A phenylalanine on the target, touched by two helices of the starting binder at once, is the landmark of this site. The target is probable cytochrome b-c1 complex subunit 7 from Dictyostelium discoideum, and the binder is a three-helix minibinder of 83 residues. All structures and binding outcomes here are computed, not measured.

Target sequence: MSILKLLPQSFVSSLQKSSWVEYRKMGLYFADLYNNTEANQEVYRRLPFDVLVQRDRRLRVAIDLSLKKQLLPESEWSDNQKDFEFTEMIEKYTEQVERENDLRRSFRE

Starting binder: SPYNLDDPDGLFAAIRSLAFKAMVEMRQAGSDEEKERIYAAYKKLGEEALASVLASGEDSPDVRRLIKEIRRFIRFLDYARNN

This is the structural model for those sequences.
């Protein structure tokens, strides 16, 4: 049974009208779209080294593609499952860092 | 849309794609007022979607992930608006 039926038609319509231009075509994962913030900097410090190296590679490829105004061939677009897994990992670290920062601030007052 | 919305993985990817589209539109806005209108429109879509799914009372792995993906969409709008 499709879970699509649980969604309002306006939301479904917006999904159906999504453009063909998306971050996956540049080799990025969703969580790569976040700008650097104090919390994000600490998150990156905690990442396993191999994860950080692969993220740096993805960003360099995307910058090069952007400068050349090119996209990756479809076989090289970011994998949906790997995108989800990386984004989940980043969000879990982000939540942890934010809780620690909130606790630290409460002790200062 | 290149996503099969009847497939949960396709639906989830489409939600992330919509978040990216919203960010691009906000960044291309010609004024702060237009950016706020774009944000408000997408925020309403996300909040209505979340409310609809929660109101269904459905509880399955796919529904729990759908809720997570919609909450991520809403959080990303707030991030994109402020950054």
């Amino acid at each position: 049974m499709s879970i699509l039926k649980l969604l309002p038609q306006s939301f479904v319509s917006s999904l159906q009208k999504s453009s063909w231009v998306e971050y996956r075509k540049m080799g990025l994962y969703f969580a790569d779209l976040y700008n650097n913030t104090e919390a994000n900097q600490e998150v990156y410090r905690r990442l396993p080294f191999d994860v950080l190296v692969q993220r740096d590679r993805r960003l360099r490829v995307a910058i090069d593609l952007s400068l050349k105004k090119q996209l990756l061939p479809e076989s090289e677009w970011s994998d949906n499952q790997k995108d989800f897994e990386f984004t989940e990992m980043i969000e879990k670290y982000t939540e942890q860092v934010e809780r620690e920062n909130d606790l630290r601030r409460s002790f200062r007052e | 849309s290149p996503y099969n919305l009847d497939d949960p993985d396709g639906l989830f990817a489409a939600i992330r794609s919509l978040a990216f589209k919203a960010m691009v539109e906000m960044r291309q806005a010609g004024s702060d007022e237009e950016k706020e209108r774009i944000y408000a429109a997408y925020k309403k879509l996300g909040e209505e979607a979340l409310a609809s799914v929660l109101a269904s009372g459905e509880d399955s792995p796919d529904v729990r992930r759908l809720i997570k993906e919609i909450r991520r969409f809403i959080r990303f709008l707030d991030y994109a608006r402020n950054n």

The first candidate, A14F/I15F, edits helix 1, where both old residues touch target L15 and the isoleucine also meets target F11. The double mutation is predicted to compromise affinity. Binder F14 reaches target S18 and S19, and binder F15 adds target L7, but binder L11 and F12 lose target L7 and I3, respectively. The two rings may crowd their neighbours away.

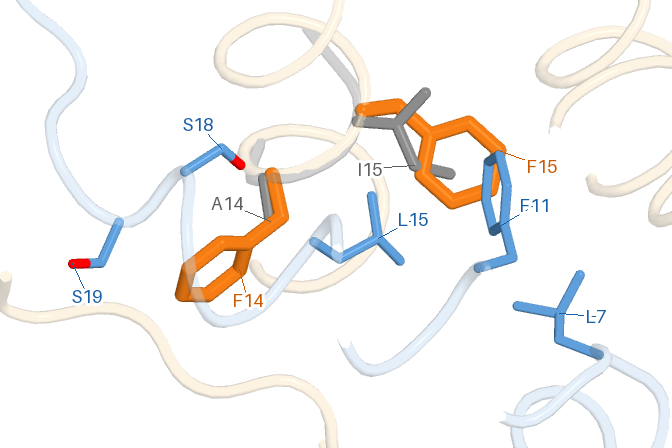
A14F/I15F beside target L7, F11, L15, S18 and S19, with old side chains gray, new ones orange and target residues blue. Here and below, any dashes link polar atoms that lie close in one sampled model; the text counts only contacts that most of the models share.

S1M/F73M replaces the N-terminal serine, hydrogen-bonded to the backbone of target L15 and Q16, and a helix 3 ring that grazes target F11. The pair leaves predicted binding about as is. Binder M73 settles against target F11 while binder M1 gives up the hydrogen bonds, so gain and loss may cancel.

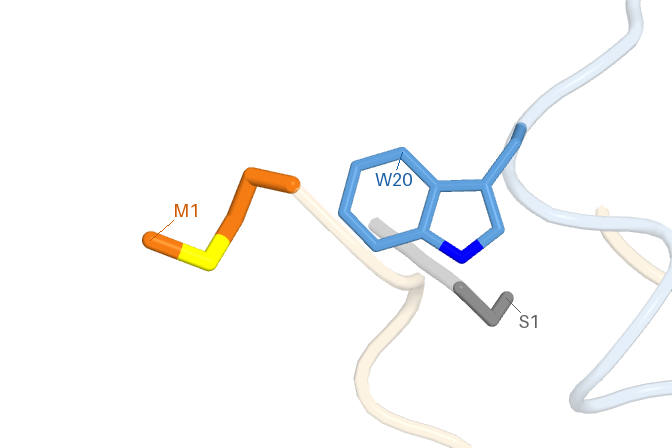
S1M near target W20, with the old binder laid onto the new pose.

K21E/V63M changes two marginal contacts, a helix 1 lysine near target K17 and S18 and a helix 3 valine near target I3 and L6. What this does to modelled binding is leave it much the same. Binder E21 hydrogen-bonds to target S18 and S19, and the methionine rests on target I3 and L6. Losses elsewhere, including the bond from binder S17 to target E22, may offset this.

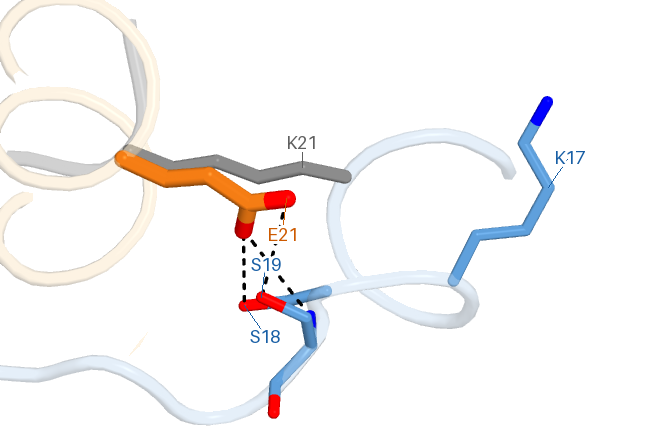
K21E with target K17, S18 and S19.

A49Q/F76V edits a helix 2 alanine against target P8 and F11, and a helix 3 ring spanning target F30, L33 and Y34. These mutations severely compromise predicted affinity. The glutamine keeps both partners, but the valine retains only target F30. Lost aromatic packing is a plausible cause, though the glutamine could also fit poorly.

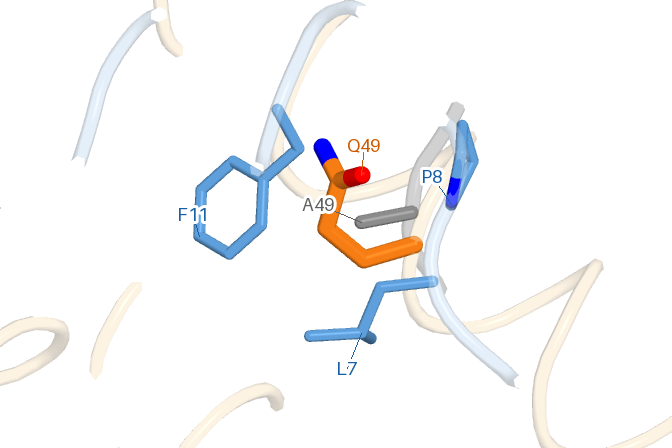
A49Q with target L7, P8 and F11.

A19V/D62F enlarges a helix 1 alanine on target F30 and a helix 3 aspartate on target I3. Together they greatly weaken computed binding. Each new residue keeps the same partner, so the direct contacts explain little. Binder Y3 loses its side-chain partners' hydrogen bonds at target E22 and R24, perhaps because the added bulk shifts the pose.

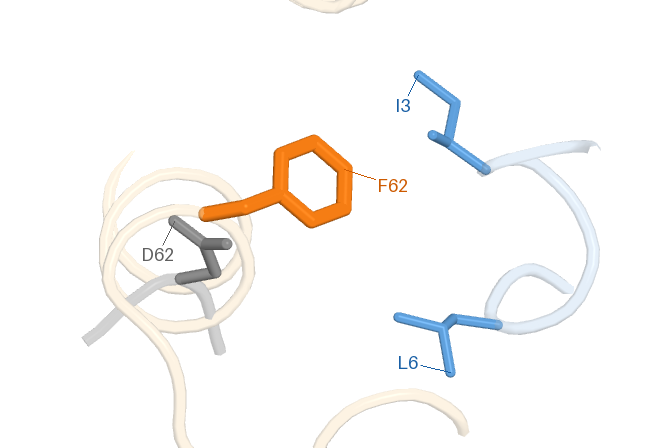
D62F with target I3 and L6.

F73L alone replaces the helix 3 ring that skims target F11. Its effect on predicted binding is negligible. The leucine makes fuller contact with that residue, as methionine did, which suggests that closer packing here offers little by itself.

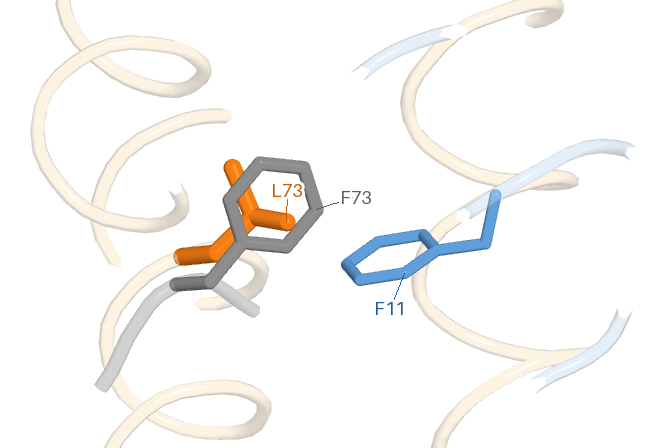
F73L with target F11.

F12L/N83M alters a helix 1 ring on target I3 and the C-terminal asparagine, loosely near target N35 and T37. The mutations compromise modelled affinity. The leucine leaves target I3 and only brushes target F84, while the methionine hardly reaches target N36. The smaller side chain may underfill a hydrophobic gap, but neither edit is tested alone.

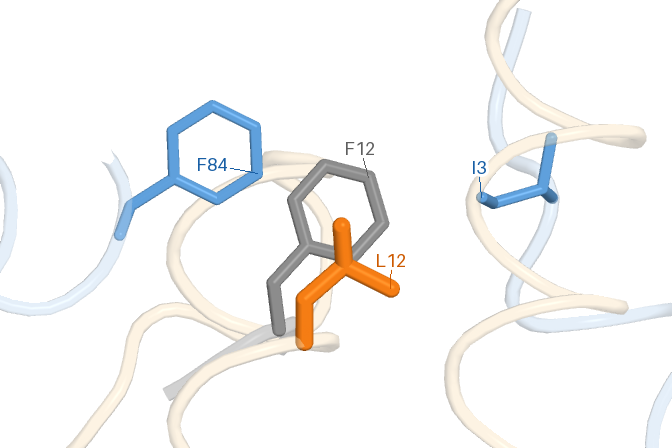
F12L with target I3 and F84.

F20Y adds a hydroxyl to the helix 1 ring lying against target E22, Y23 and L33. This edit slightly strengthens predicted binding and is carried forward. The tyrosine has the same partners and no new hydrogen bond, so the contacts do not explain the small gain.

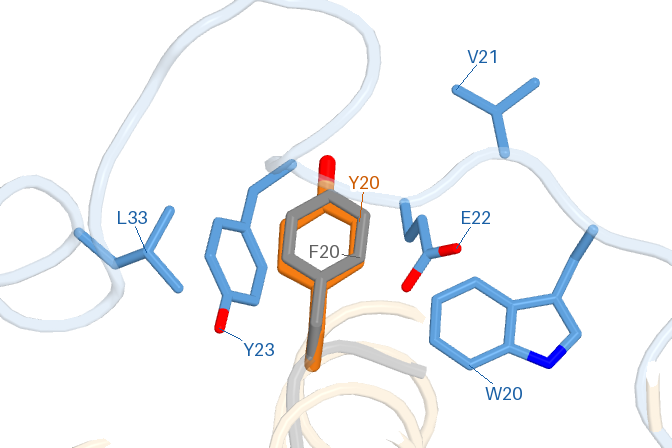
F20Y with target W20, V21, E22, Y23 and L33.

On that background, K21Q/E69Y changes a lysine now resting on target W20 and a helix 3 glutamate at the fringe of target F84. What the pair does to computed binding is weaken it sharply. The glutamine hydrogen-bonds to target S18 and S19, and the tyrosine to target E88. However, binder K68 loses its salt bridge to target E88, and binder R65 and R72 come off target F84 and F30, suggesting that helix 3 is disturbed.

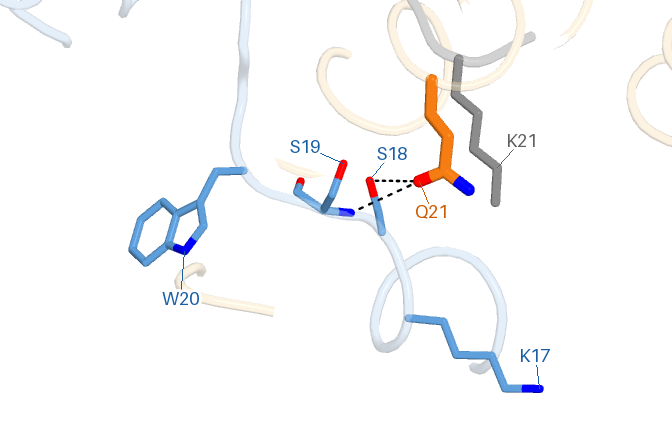
K21Q with target K17, S18, S19 and W20.

A13W/L66W replaces a helix 1 alanine scarcely touching target N80 and a helix 3 leucine on target I3 and L7. The mutations are predicted to lower affinity. Binder W13 spreads over a broad patch including target Y23, R24 and D83, yet binder W66 and L11 both lose target L7. The new surface apparently fails to repay the disrupted packing.

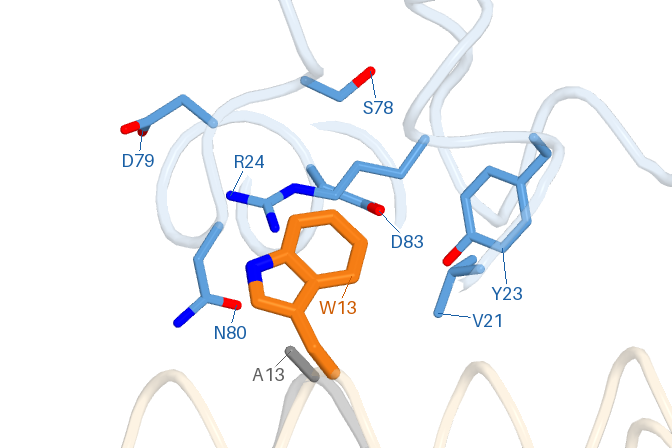
A13W with target V21, Y23, R24, S78, D79, N80 and D83.

D6L/Y79I edits a loop aspartate hydrogen-bonded to target S2 and a helix 3 tyrosine that lies on target Y34 and hydrogen-bonds to target N35. The pair greatly weakens modelled binding. The leucine makes only glancing contact, and the isoleucine loses target Y34, holding target N35 through packing and its own backbone. Removing polar side chains at either position could be responsible.

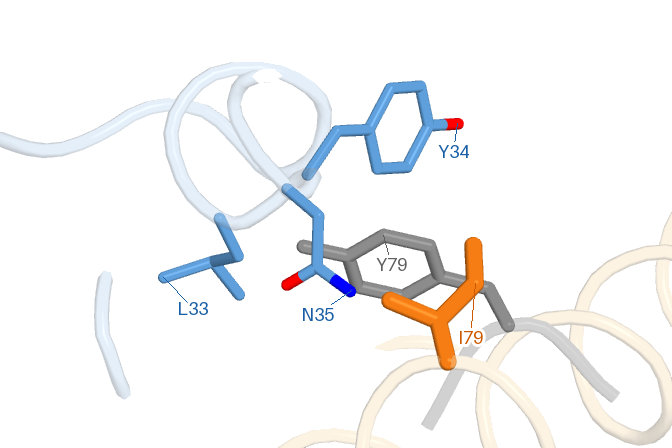
Y79I with target L33, Y34 and N35.

D9E/R16Y changes two helix 1 residues. The aspartate grazes target N80, while the arginine touches target F30, hydrogen-bonds to target N80 and forms a salt bridge with target D83. What these edits do to predicted binding is strengthen it, and both join F20Y in the best design so far. Both new residues reach target F84, and the tyrosine still contacts target F30 and D83. A ring may suit this aromatic patch better than a charge, although the glutamate could share the credit.

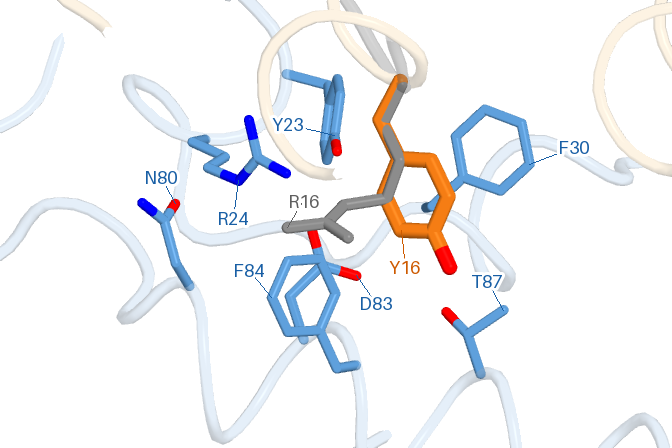
R16Y with target Y23, R24, F30, N80, D83, F84 and T87.

P2G removes a proline in the N-terminal loop that leans on target W20. The mutation spares predicted affinity and is not kept. The glycine has no stable partner, so the proline's contact seems dispensable.

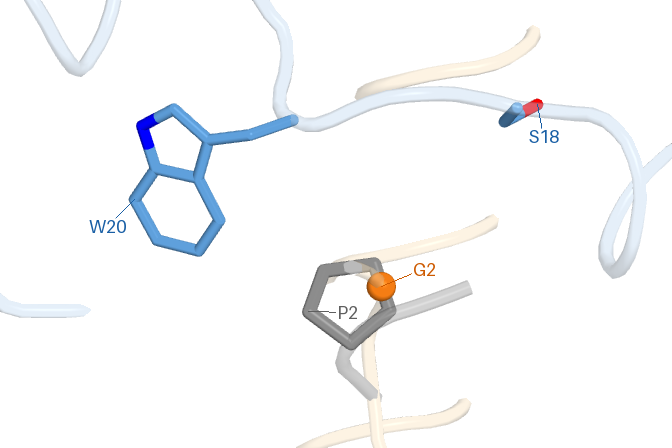
P2G with target S18 and W20.

Y20F/Y79S removes the hydroxyl from the ring against target E22, Y23 and L33, and shrinks the tyrosine that touches target Y34 and bonds to the backbone of target N35. The pair strengthens computed binding, and both edits are carried forward. Binder F20 adds target V21, while binder S79 hydrogen-bonds to target N35 through both side chain and backbone. A small polar residue may fit this target loop more comfortably.

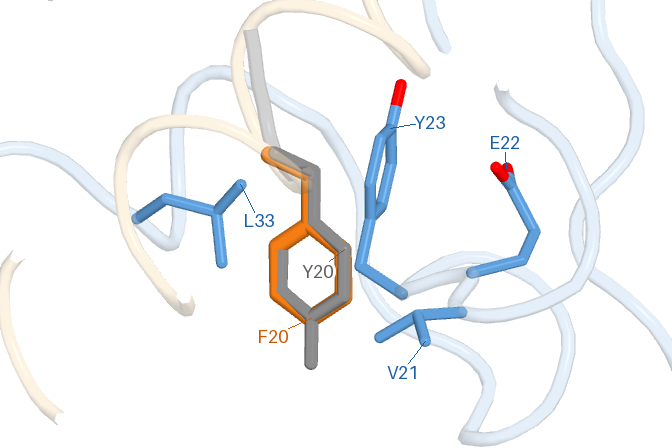
Y20F with target V21, E22, Y23 and L33.

L66F enlarges the helix 3 leucine on target I3 and L7. What it does to modelled binding is very little, and the leucine stays. The ring adds target F11, but binder L11 loses target L7 and binder P8 and F12 lose target I3, so packing seems merely redistributed.

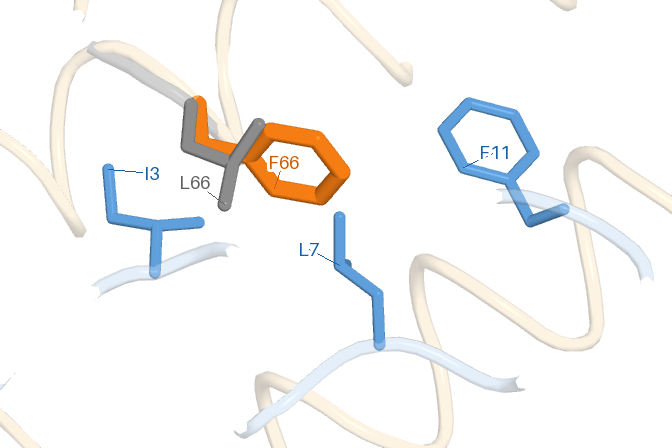
L66F with target I3, L7 and F11.

F20Y returns, now alongside binder S79, at a ring touching target V21, E22, Y23 and L33. The mutation leaves predicted affinity about level and is not adopted. The tyrosine keeps all those partners. Since the two rings are nearly interchangeable here, the gain from Y20F/Y79S probably comes mainly from the serine.

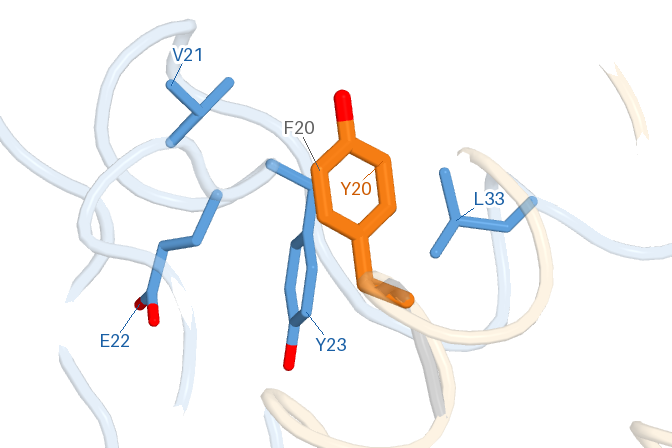
F20Y with target V21, E22, Y23 and L33.

V63A trims the helix 3 valine at the edge of target I3 and L6. This edit leaves computed binding essentially as is, and the valine stays. The alanine is similarly peripheral, which, with the earlier methionine result, suggests a tolerant position.

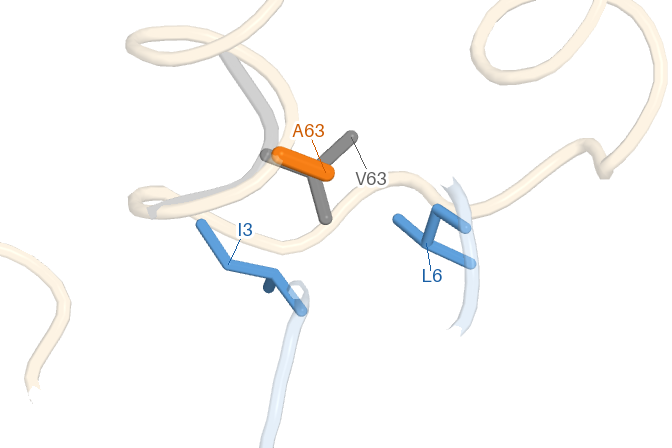
V63A with target I3 and L6.

Y16R/S79F replaces the tyrosine now among target Y23, F30 and F84, and the serine bonded to target N35. What the pair does to predicted binding is weaken it greatly. The arginine recovers the salt bridge to target D83 and hydrogen-bonds to target Y23 and N80, but leaves target F84. The phenylalanine trades the bonds to target N35 for contact with target Y34. Either change could contribute, as both remove features associated with earlier gains.

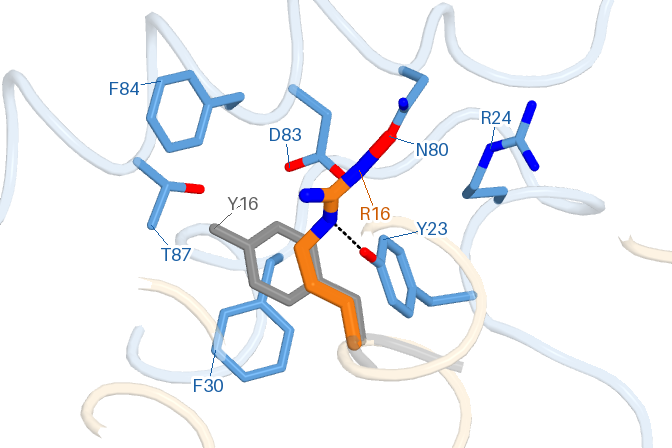
Y16R with target Y23, R24, F30, N80, D83, F84 and T87.

The best design overall is the candidate produced by Y20F/Y79S. It differs from the start by D9E/R16Y/Y79S and is predicted to bind far better, with a confidently modelled interface.

Final binder: SPYNLDDPEGLFAAIYSLAFKAMVEMRQAGSDEEKERIYAAYKKLGEEALASVLASGEDSPDVRRLIKEIRRFIRFLDSARNN

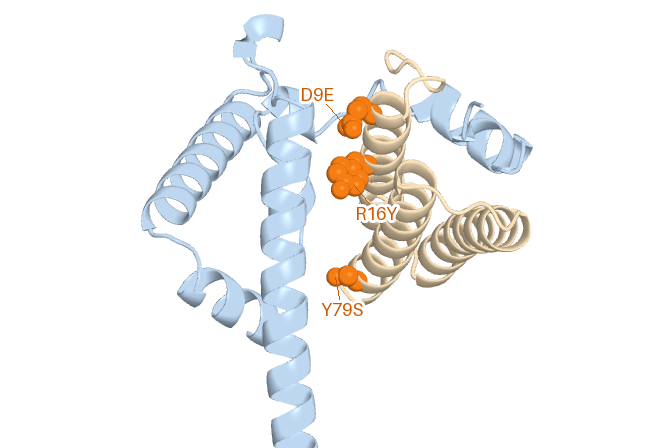
The final complex, with the target pale blue, the binder pale orange and the side chains of D9E/R16Y/Y79S as orange spheres.

The predictions favor a binder that surrounds target F30 with aromatic rings: tyrosine at binder position 16, reaching target Y23 and F84, and phenylalanine at 76, reaching target L33 and Y34. Nearby, binder position 20 takes phenylalanine or tyrosine. At binder position 79 they favor a serine that hydrogen-bonds to target N35. Glutamate at binder position 9 accompanies a gain, but its own contribution is unresolved.

The target's N-terminal patch of I3, L7, F11 and L15 is served in the models by the existing hydrophobic set of binder L11, F12, I15, L18 and L66. Binder K68, R72 and R75 supply positive charge to target E88 and E91, and binder Y3 hydrogen-bonds to target E22 and R24, though none of these polar anchors is edited directly. Binder positions 2, 63 and 73 appear tolerant.

The predictions argue against added bulk at binder positions 13, 14, 15, 19, 49, 62 and 69, tryptophan at 66, smaller side chains at 12 and 76, and purely hydrophobic ones at 6 and 79. Each of these cautions comes from paired edits, so none is established for a single position. Overall, the models favor preserving the existing packing and salt bridges on helix 3 over adding contacts that displace them.